The target was a bacterial BON domain-containing protein.

Target sequence: MMRTDAELKADLMERIDSLPSINKADIEVFVDHGEVTLNGHVDTYQTRFQVERTARRVQGMRALQIKIKPTETIHKRGSR

Starting nanobody, numbered sequentially: QVQLVESGGGLVQAGGSLRLSCAASGATFKPNFWTWFRQAPGKEREFVAAVDWGEGSITYLPSVKGRFTISRDNAKNTVYLQMSSLKPEDTAVYYCGGGQYSGGRVRIGKFYWGQGTQVTVSS

Modelled complex:
């Protein structure tokens, strides 16, 4: 079933808006001919993971780019 | 303050019609992307329709195509969902969502949802 850009936008909005702890002011959704880009910032890596996981469950996308950056500072012990 | 207010739900017999309204408030909030979802008891929310007035595209769920129509009244900052030939399976709470589309982008935090209006179709 072919999905239009309008349907993809609506599905993404509904799903991402339902996530707990989401900072909705920092994420922009762009859809063009089935190609989806998520751009912006979230507070934590956990929130970025939840947004990415949620977006990947949407069917009918031709492509998905996740350009979301967490704003928290991370000092991983293994990546010094 | 931005609000979306739904109205027009009710009880109707199969084959009947209803018109749902979704009015946006706020002096600078003029959505150009609108959507309707519905949720029947015990089911997940289901996409019904979306319109992007900037791109001129309208999409309907296949099972409602030809029976439901989106229209708008720009002076009232309102969209309508005209529902005809209603069936018992159309019974659900109907929710509208809307946002302003700028530069081809919709910002999650600037997209709003109404509280829902009940539609019940009896046979």
């Amino acid at each position: 079933m072919m999905r239009t850009d309008a349907e993809l936008k609506a599905d993404l909005m509904e799903r991402i808006d339902s996530l707990p702890s989401i900072n909705k002011a920092d994420i922009e959704v762009f859809v063009d001919h089935g190609e989806v880009t998520l751009n912006g910032h979230v507070d934590t890596y956990q929130t970025r993971f939840q947004v990415e996981r949620t977006a990947r469950r949407v069917q009918g996308m031709r492509a998905l780019q996740i350009k979301i950056k967490p704003t928290e500072t991370i000092h991983k012990r293994g990546s010094r | 303050q931005v609000q979306l207010v739904e109205s027009g739900g009710g009880l109707v017999q199969a084959g009947g019609s209803l018109r749902l309204s979704c009015a946006a408030s706020g002096a600078t909030f003029k959505p150009n992307f609108w959507t309707w979802f519905r949720q029947a008891p015990g089911k997940e929310r289901e996409f019904v329709a979306a319109v992007d007035w900037g791109e001129g595209s309208i999409t309907y769920l296949p099972s409602v195509k030809g029976r439901f129509t989106i229209s708008r009244d720009n002076a009232k900052n309102t969209v309508y969902l005209q529902m005809s030939s209603l069936k018992p399976e159309d019974t659900a709470v109907y929710y509208c969502g809307g946002g302003q589309y700028s530069g081809g982008r919709v910002r999650i935090g600037k997209f709003y949802w109404g509280q829902g209006t009940q539609v019940t179709v009896s046979s």

All structures and outcomes here were computed by a prediction model, not measured, and real binding may differ.

The first round changed the binder's Ile108 to Leu and Gly109 to Ser, both in CDR3. Ile108 had packed against the target's Met13, Ile16 and Ile27, with a backbone hydrogen bond to Ile27, while Gly109 had no steady partner. With these mutations, the binder likely ranked above the start, and it became the working design. Leu108 kept those contacts and reached the target's Asp17, while Ser109 grazed Ala25. Leucine's branching may have suited this hydrophobic patch, though either mutation could have contributed.

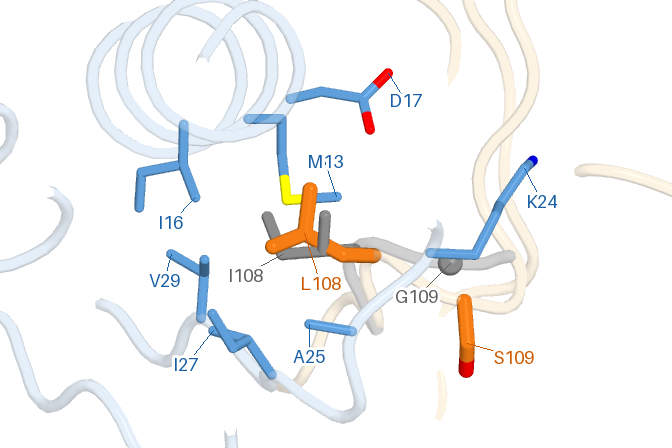
Ile108 to Leu and Gly109 to Ser, with old side chains gray, new ones orange, and target residues including Met13, Ile16, Ala25 and Ile27 blue. Here and below, any dashes link polar atoms that lie close in one sampled model; the text follows the consensus of the predictions, so the two can differ.

Round two took Gly104 to Tyr and Arg105 to Lys. The glycine had brushed the target's Lys9 and strand residues 29 to 31, and the arginine had lain against Phe30 and formed a salt bridge with Glu28. My guess was that the pair left binding unchanged, so the working design stood. Tyr104 packed against the target's Phe30 and Asp32 and made a backbone hydrogen bond to Val31, to no net benefit. Lys105 reproduced arginine's contacts, suggesting that either positive side chain could serve.

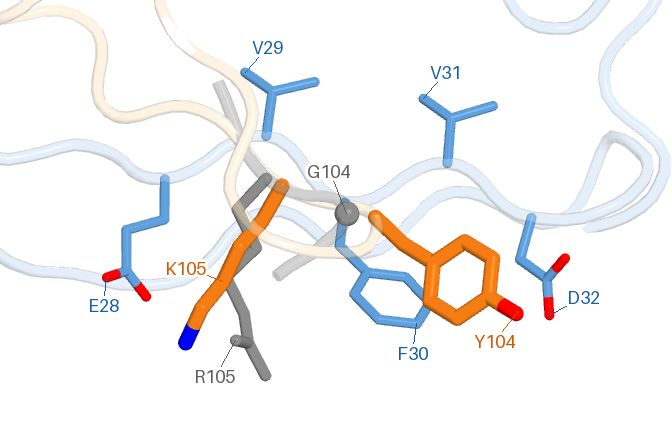
Gly104 to Tyr and Arg105 to Lys beside the target's Glu28, Phe30, Val31 and Asp32.

Next came Gly104 to Leu with Phe111 to Asp, replacing a CDR3 ring that rested on the target's Met13. The predicted grip of this variant loosened. Leu104 made the same contacts as tyrosine had, but Asp111 found no steady partner. Putting a charge in place of methionine's hydrophobic cover was the likelier cost.

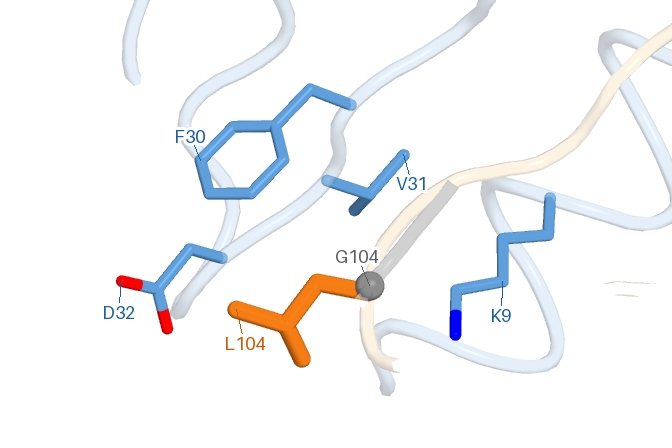
Gly104 to Leu near the target's Phe30, Val31 and Asp32.

Round four paired Gly103 to Arg, at a position that only skimmed the target's Phe30, with Phe111 to Leu over Met13. This binder likely ranked below the working design. Arg103 gained nothing, and Leu111 touched the target's Met13 and Asp17, while the binder's Tyr101 lost its hold on the target's Lys9. That loss, or the smaller cover for Met13, may have been responsible.

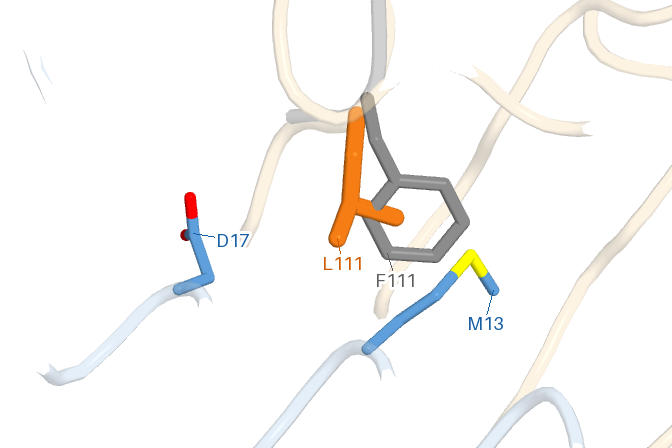
Phe111 to Leu beside the target's Met13 and Asp17.

Round five changed Phe33 to Tyr and Leu108 to Trp. Phe33, in CDR1, had sat against Ala6, Lys9 and Ala10 on the target's helix, and Leu108 had filled the patch around Met13 and Ile16. My guess was that these mutations greatly weakened binding. The model could not place the binder with confidence, leaving no contacts to interpret. Both side chains grew, so crowding was plausible at either site.

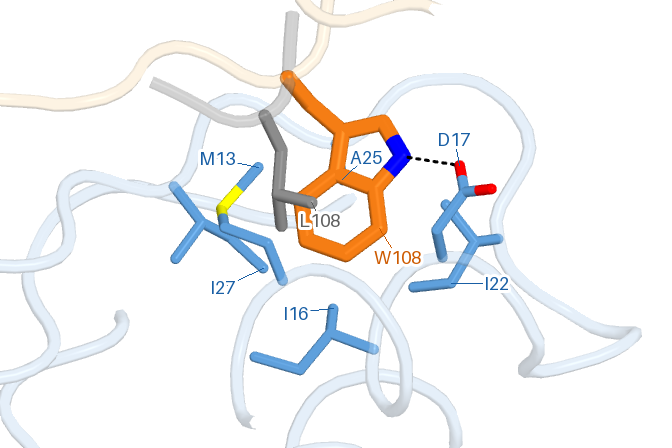
Leu108 to Trp with the target's Met13, Ile16, Asp17 and Ile27.

Ala50 to Glu and Val106 to Ala followed. Ala50, in CDR2, had touched the target's Ala6, while Val106 had packed against Met13 and hydrogen-bonded through its backbone to Val29. The modelled grip loosened drastically, and again no reliable binding position emerged. A carboxylate may have been hard to accommodate against the helix, and trimming valine may have left a gap.

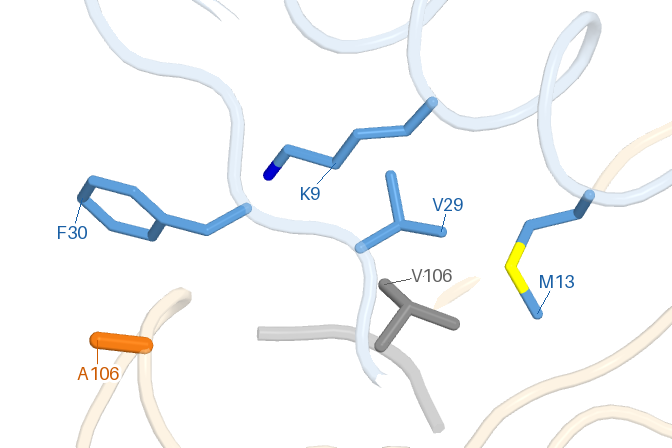
Val106 to Ala, with the variant laid onto the earlier design's pose, near the target's Lys9, Met13 and Val29.

Round seven combined Asp52 to Ala, at a CDR2 residue salt-bridged to the target's Lys9, with Gly103 to Thr at the edge of the target's Phe30. With these, the binder likely ranked below the working design. Thr103 remained peripheral and Ala52 made no lasting contact, pointing to the lost charge pair as the probable cause.

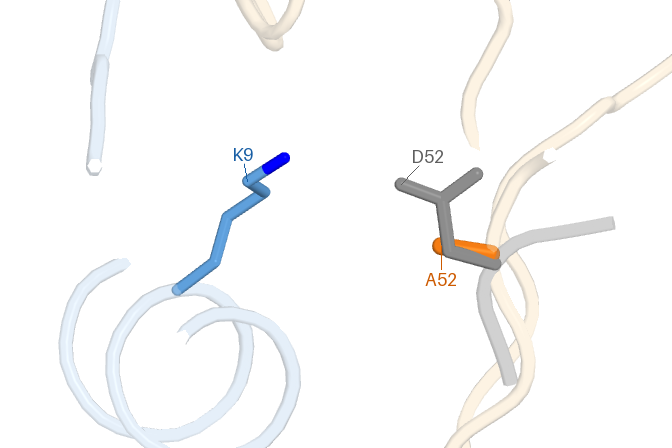
Asp52 to Ala opposite the target's Lys9.

Round eight tried Tyr101 to Ser and Gly104 to Lys in CDR3. The tyrosine had both packed against and hydrogen-bonded to the target's Lys9, whereas the glycine had only light contacts. My guess was that the pair strengthened binding greatly, and it became the working design. Ser101 kept the hydrogen bond with much less bulk. Lys104 lay along the target's Phe30, Val31 and Asp32, making a backbone hydrogen bond to Val31 and a salt bridge to Asp32. Either the added charge pair or relief of crowding near Lys9 could have helped.

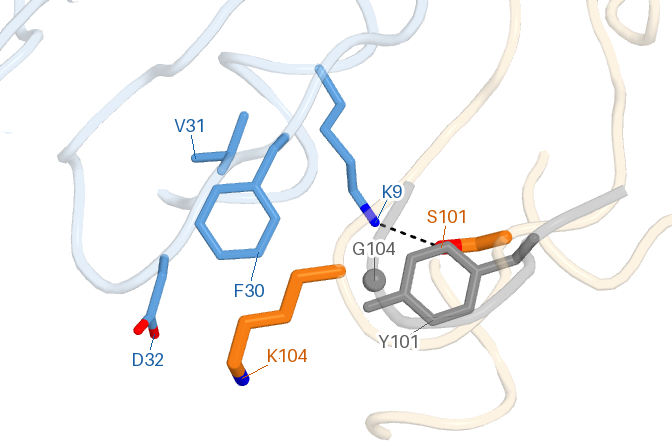
Tyr101 to Ser and Gly104 to Lys with the target's Lys9, Phe30, Val31 and Asp32.

Round nine changed Trp53 to Glu, at a CDR2 position with no steady contact, and returned Lys104 to Gly, removing the side chain paired with the target's Asp32. The predicted grip tightened, and both mutations were carried forward. Glu53 joined the binder's Asp52 in pairing with the target's Lys9, and Gly104 kept the backbone bond to Val31. The added acid probably helped. Since Lys104 could be spared, Ser101 looked the likelier source of the previous gain.

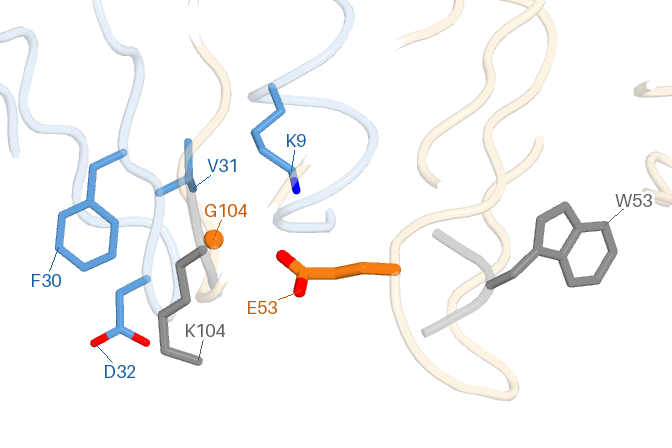
Trp53 to Glu and Lys104 to Gly with the target's Lys9, Val31 and Asp32.

In round ten, Val106 to Gly accompanied Leu108 to Ile. The valine had been packing against the target's Lys9 and Met13, and the leucine against Met13, Ile16, Asp17 and Ile22. This binder likely ranked below the working design. Both backbone hydrogen bonds survived, but Gly106 offered no packing, Ile108 traded the target's Ile22 for Ile27, and the binder's Glu53 lost its salt bridge. Backbone pairing alone was apparently insufficient at 106.

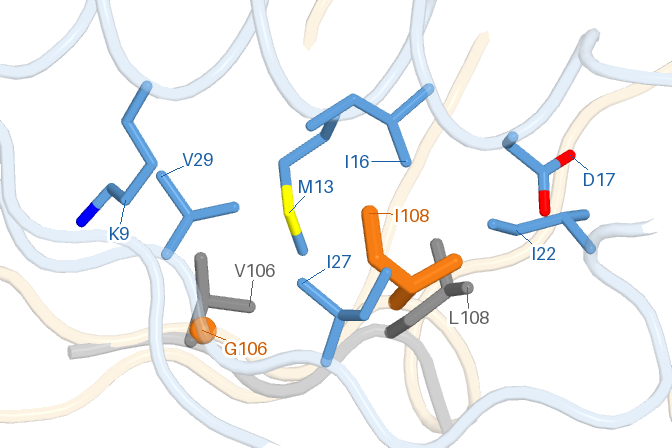
Val106 to Gly and Leu108 to Ile among the target's Met13, Ile16, Ile27 and Val29.

Arg107 to Gly and Phe111 to Val came next. The CDR3 arginine had formed a salt bridge with the target's Asp26 and leaned on Glu28, while the phenylalanine covered Met13. My guess was that the pair weakened binding. Val111 still touched Met13, but the binder shifted: Gly107 now brushed the target's Val29 and Phe30, and Val106 took Val31 as a backbone partner. Arginine may have helped hold the loop in register along this acidic edge.

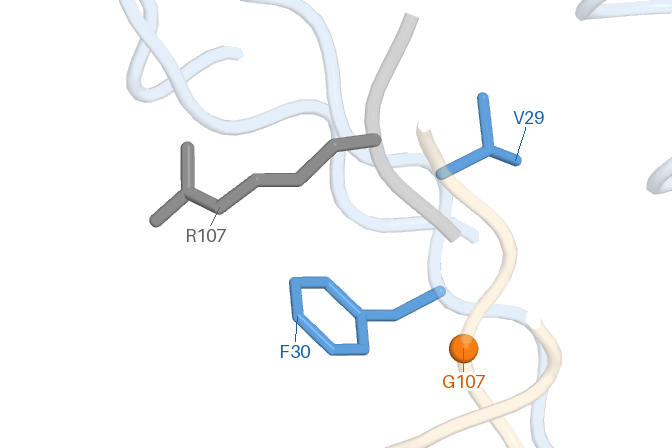
Arg107 to Gly, with the old binder laid onto the new pose, near the target's Val29 and Phe30.

Round twelve changed Phe33 to Leu and Asp52 to Asn. Both had touched the target's Ala6 and Lys9, the ring also reaching Ala10 and the acid pairing with the lysine. The modelled grip loosened. Leu33 fell short of Ala10, and neither Asn52 nor the binder's Glu53 formed a salt bridge with Lys9. Asparagine's similar shape seemed no substitute for charge, although the lost packing could also have mattered.

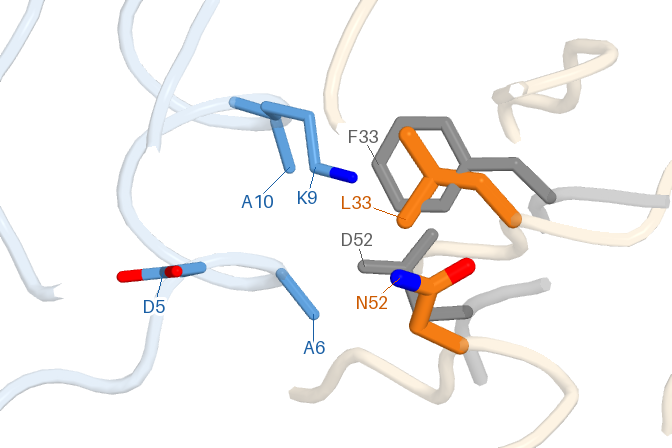
Phe33 to Leu and Asp52 to Asn against the target's Ala6, Lys9 and Ala10.

Round thirteen made Ile58 to Thr, at a CDR2 position without steady target contact, and Ser101 to Tyr, where serine hydrogen-bonded to the target's Lys9. With these, the binder likely ranked far below the working design. Thr58 stayed out of contact and Tyr101 kept the hydrogen bond, but the binder's Glu53 let go of Lys9. Together with round eight, this suggested a preference for a small residue at 101, though an indirect effect of Thr58 remained possible.

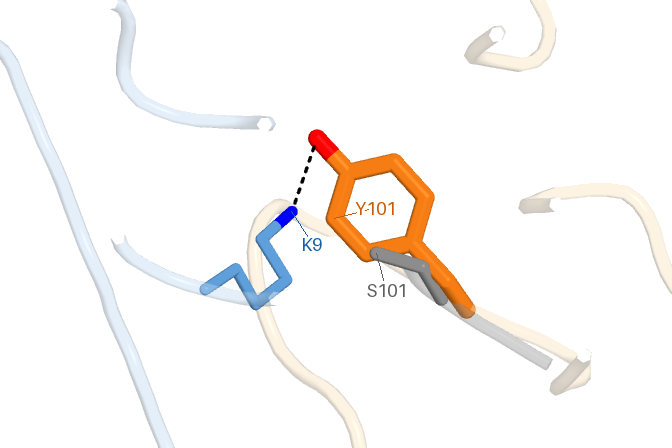
Ser101 to Tyr next to the target's Lys9.

Then came Thr59 to His and Gly104 to Phe. The CDR2 threonine had hydrogen-bonded to the target's Thr4 and packed against Thr4 and Glu7, and the glycine had bonded to the backbone of Val31. My guess was that binding weakened sharply. Phe104 added packing against the target's Phe30 and Asp32, but His59 kept only its packing on Thr4, and the Glu53 salt bridge disappeared. Since tyrosine had been tolerated at 104 earlier, I suspected the loss of threonine's hydrogen bond.

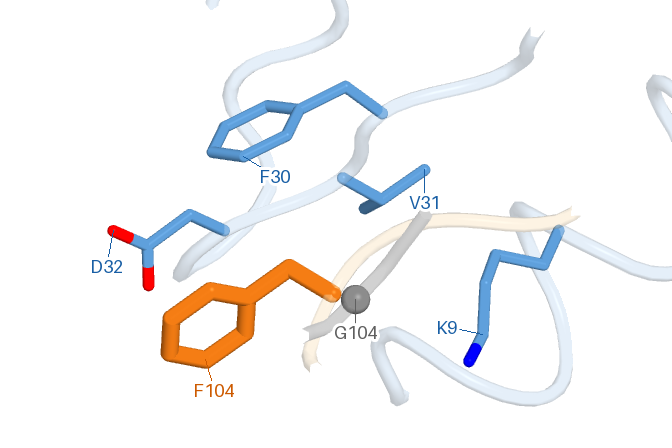
Gly104 to Phe alongside the target's Phe30, Val31 and Asp32.

Round fifteen paired Thr35 to Ile, at a CDR1 residue touching the target's Ala10, with Asp52 to Ser, at the acid facing Ala6 and Lys9. The predicted grip loosened greatly. Ile35 still met Ala10, but Ser52 lost steady contact and the binder's Glu53 also parted from Lys9. Every neutral replacement of Asp52 had now accompanied a decline, arguing for its charge, although the contacts did not explain why this drop was so large.

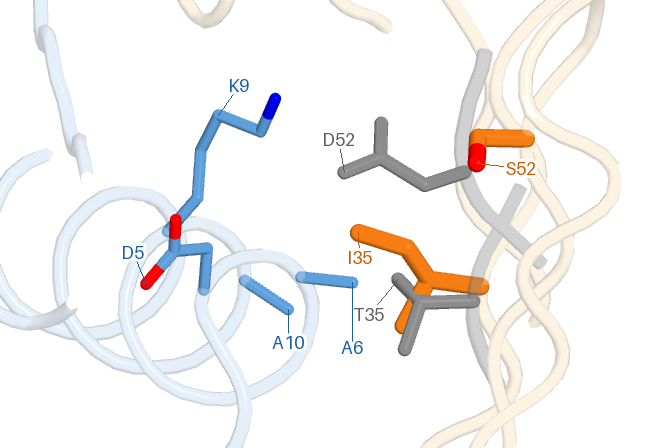
Thr35 to Ile and Asp52 to Ser by the target's Ala6, Lys9 and Ala10.

Round sixteen changed Phe33 to Ile and Arg105 to Trp, replacing the ring over the target's Ala6, Lys9 and Ala10 and the salt-bridge partner of its Glu28. This binder likely ranked far below the working design. Ile33 touched only Lys9. Trp105 spread over the target's Glu28, Val29, Phe30, Thr37 and Asn39, but that broader contact apparently could not offset the lost charge pair and helix packing.

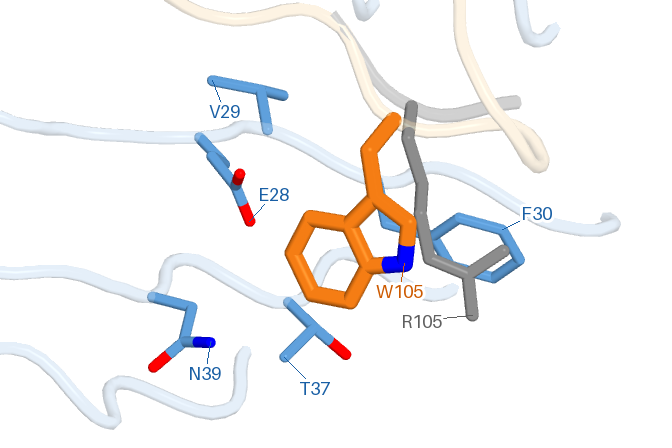
Arg105 to Trp over the target's Glu28, Val29, Phe30, Thr37 and Asn39.

Round seventeen revisited those helix and strand contacts with Phe33 to Trp and Arg105 to Met. My guess was that these mutations greatly weakened binding. Trp33 reached the target's Met13 but left Ala6, while Met105 touched Glu28 without a salt bridge and lost Phe30. A poorly fitting ring and the missing positive charge were both plausible causes.

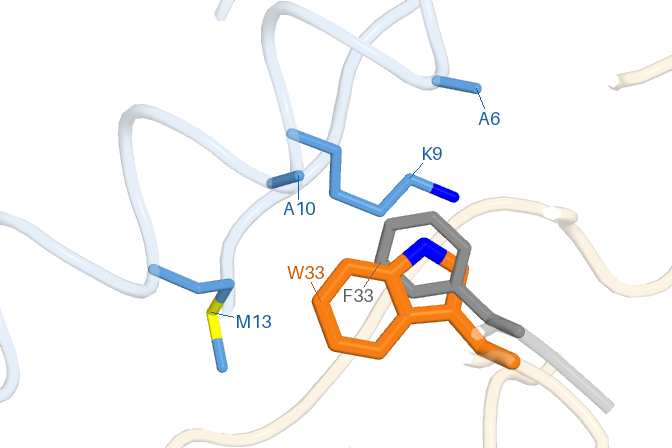
Phe33 to Trp against the target's Ala6, Lys9, Ala10 and Met13.

The best design overall was the one from round nine, carrying Trp53 to Glu, Tyr101 to Ser, Ile108 to Leu and Gly109 to Ser. It was predicted to bind far better than the start, with a confidently modelled interface.

Final sequence: QVQLVESGGGLVQAGGSLRLSCAASGATFKPNFWTWFRQAPGKEREFVAAVDEGEGSITYLPSVKGRFTISRDNAKNTVYLQMSSLKPEDTAVYYCGGGQSSGGRVRLSKFYWGQGTQVTVSS

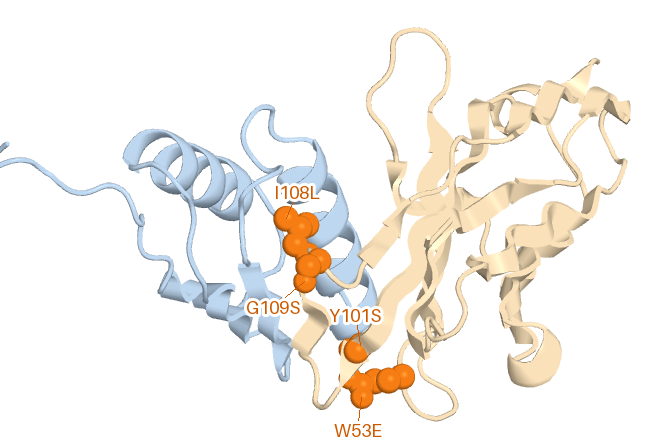
The whole final complex, with the target pale blue, the binder pale orange and side chains differing from the start as orange spheres.

Because mutations came in pairs, individual preferences remained inferences. Around the target's Lys9, the predictions favored acidic binder residues at 52 and 53 and a small hydrogen-bonding serine at 101. Along the same helix, they favored Phe33 over the target's Ala6 and Ala10, a small Ala50, and Thr59 bonded to the target's Thr4, with framework residues Phe37, Phe47 and Trp113 adding packing. The target's Met13 was best covered by the binder's hydrophobic Val106, Leu108 and Phe111.

Along the target's strand, the predictions favored backbone hydrogen bonds from binder positions 104, 106 and 108, which needed no side chain at 104, and positive residues at 105 and 107 facing the target's Glu28 and Asp26. They argued against neutralizing those charges or Asp52, replacing Phe33, shrinking Val106 or Phe111, and adding bulk at 101 or 108.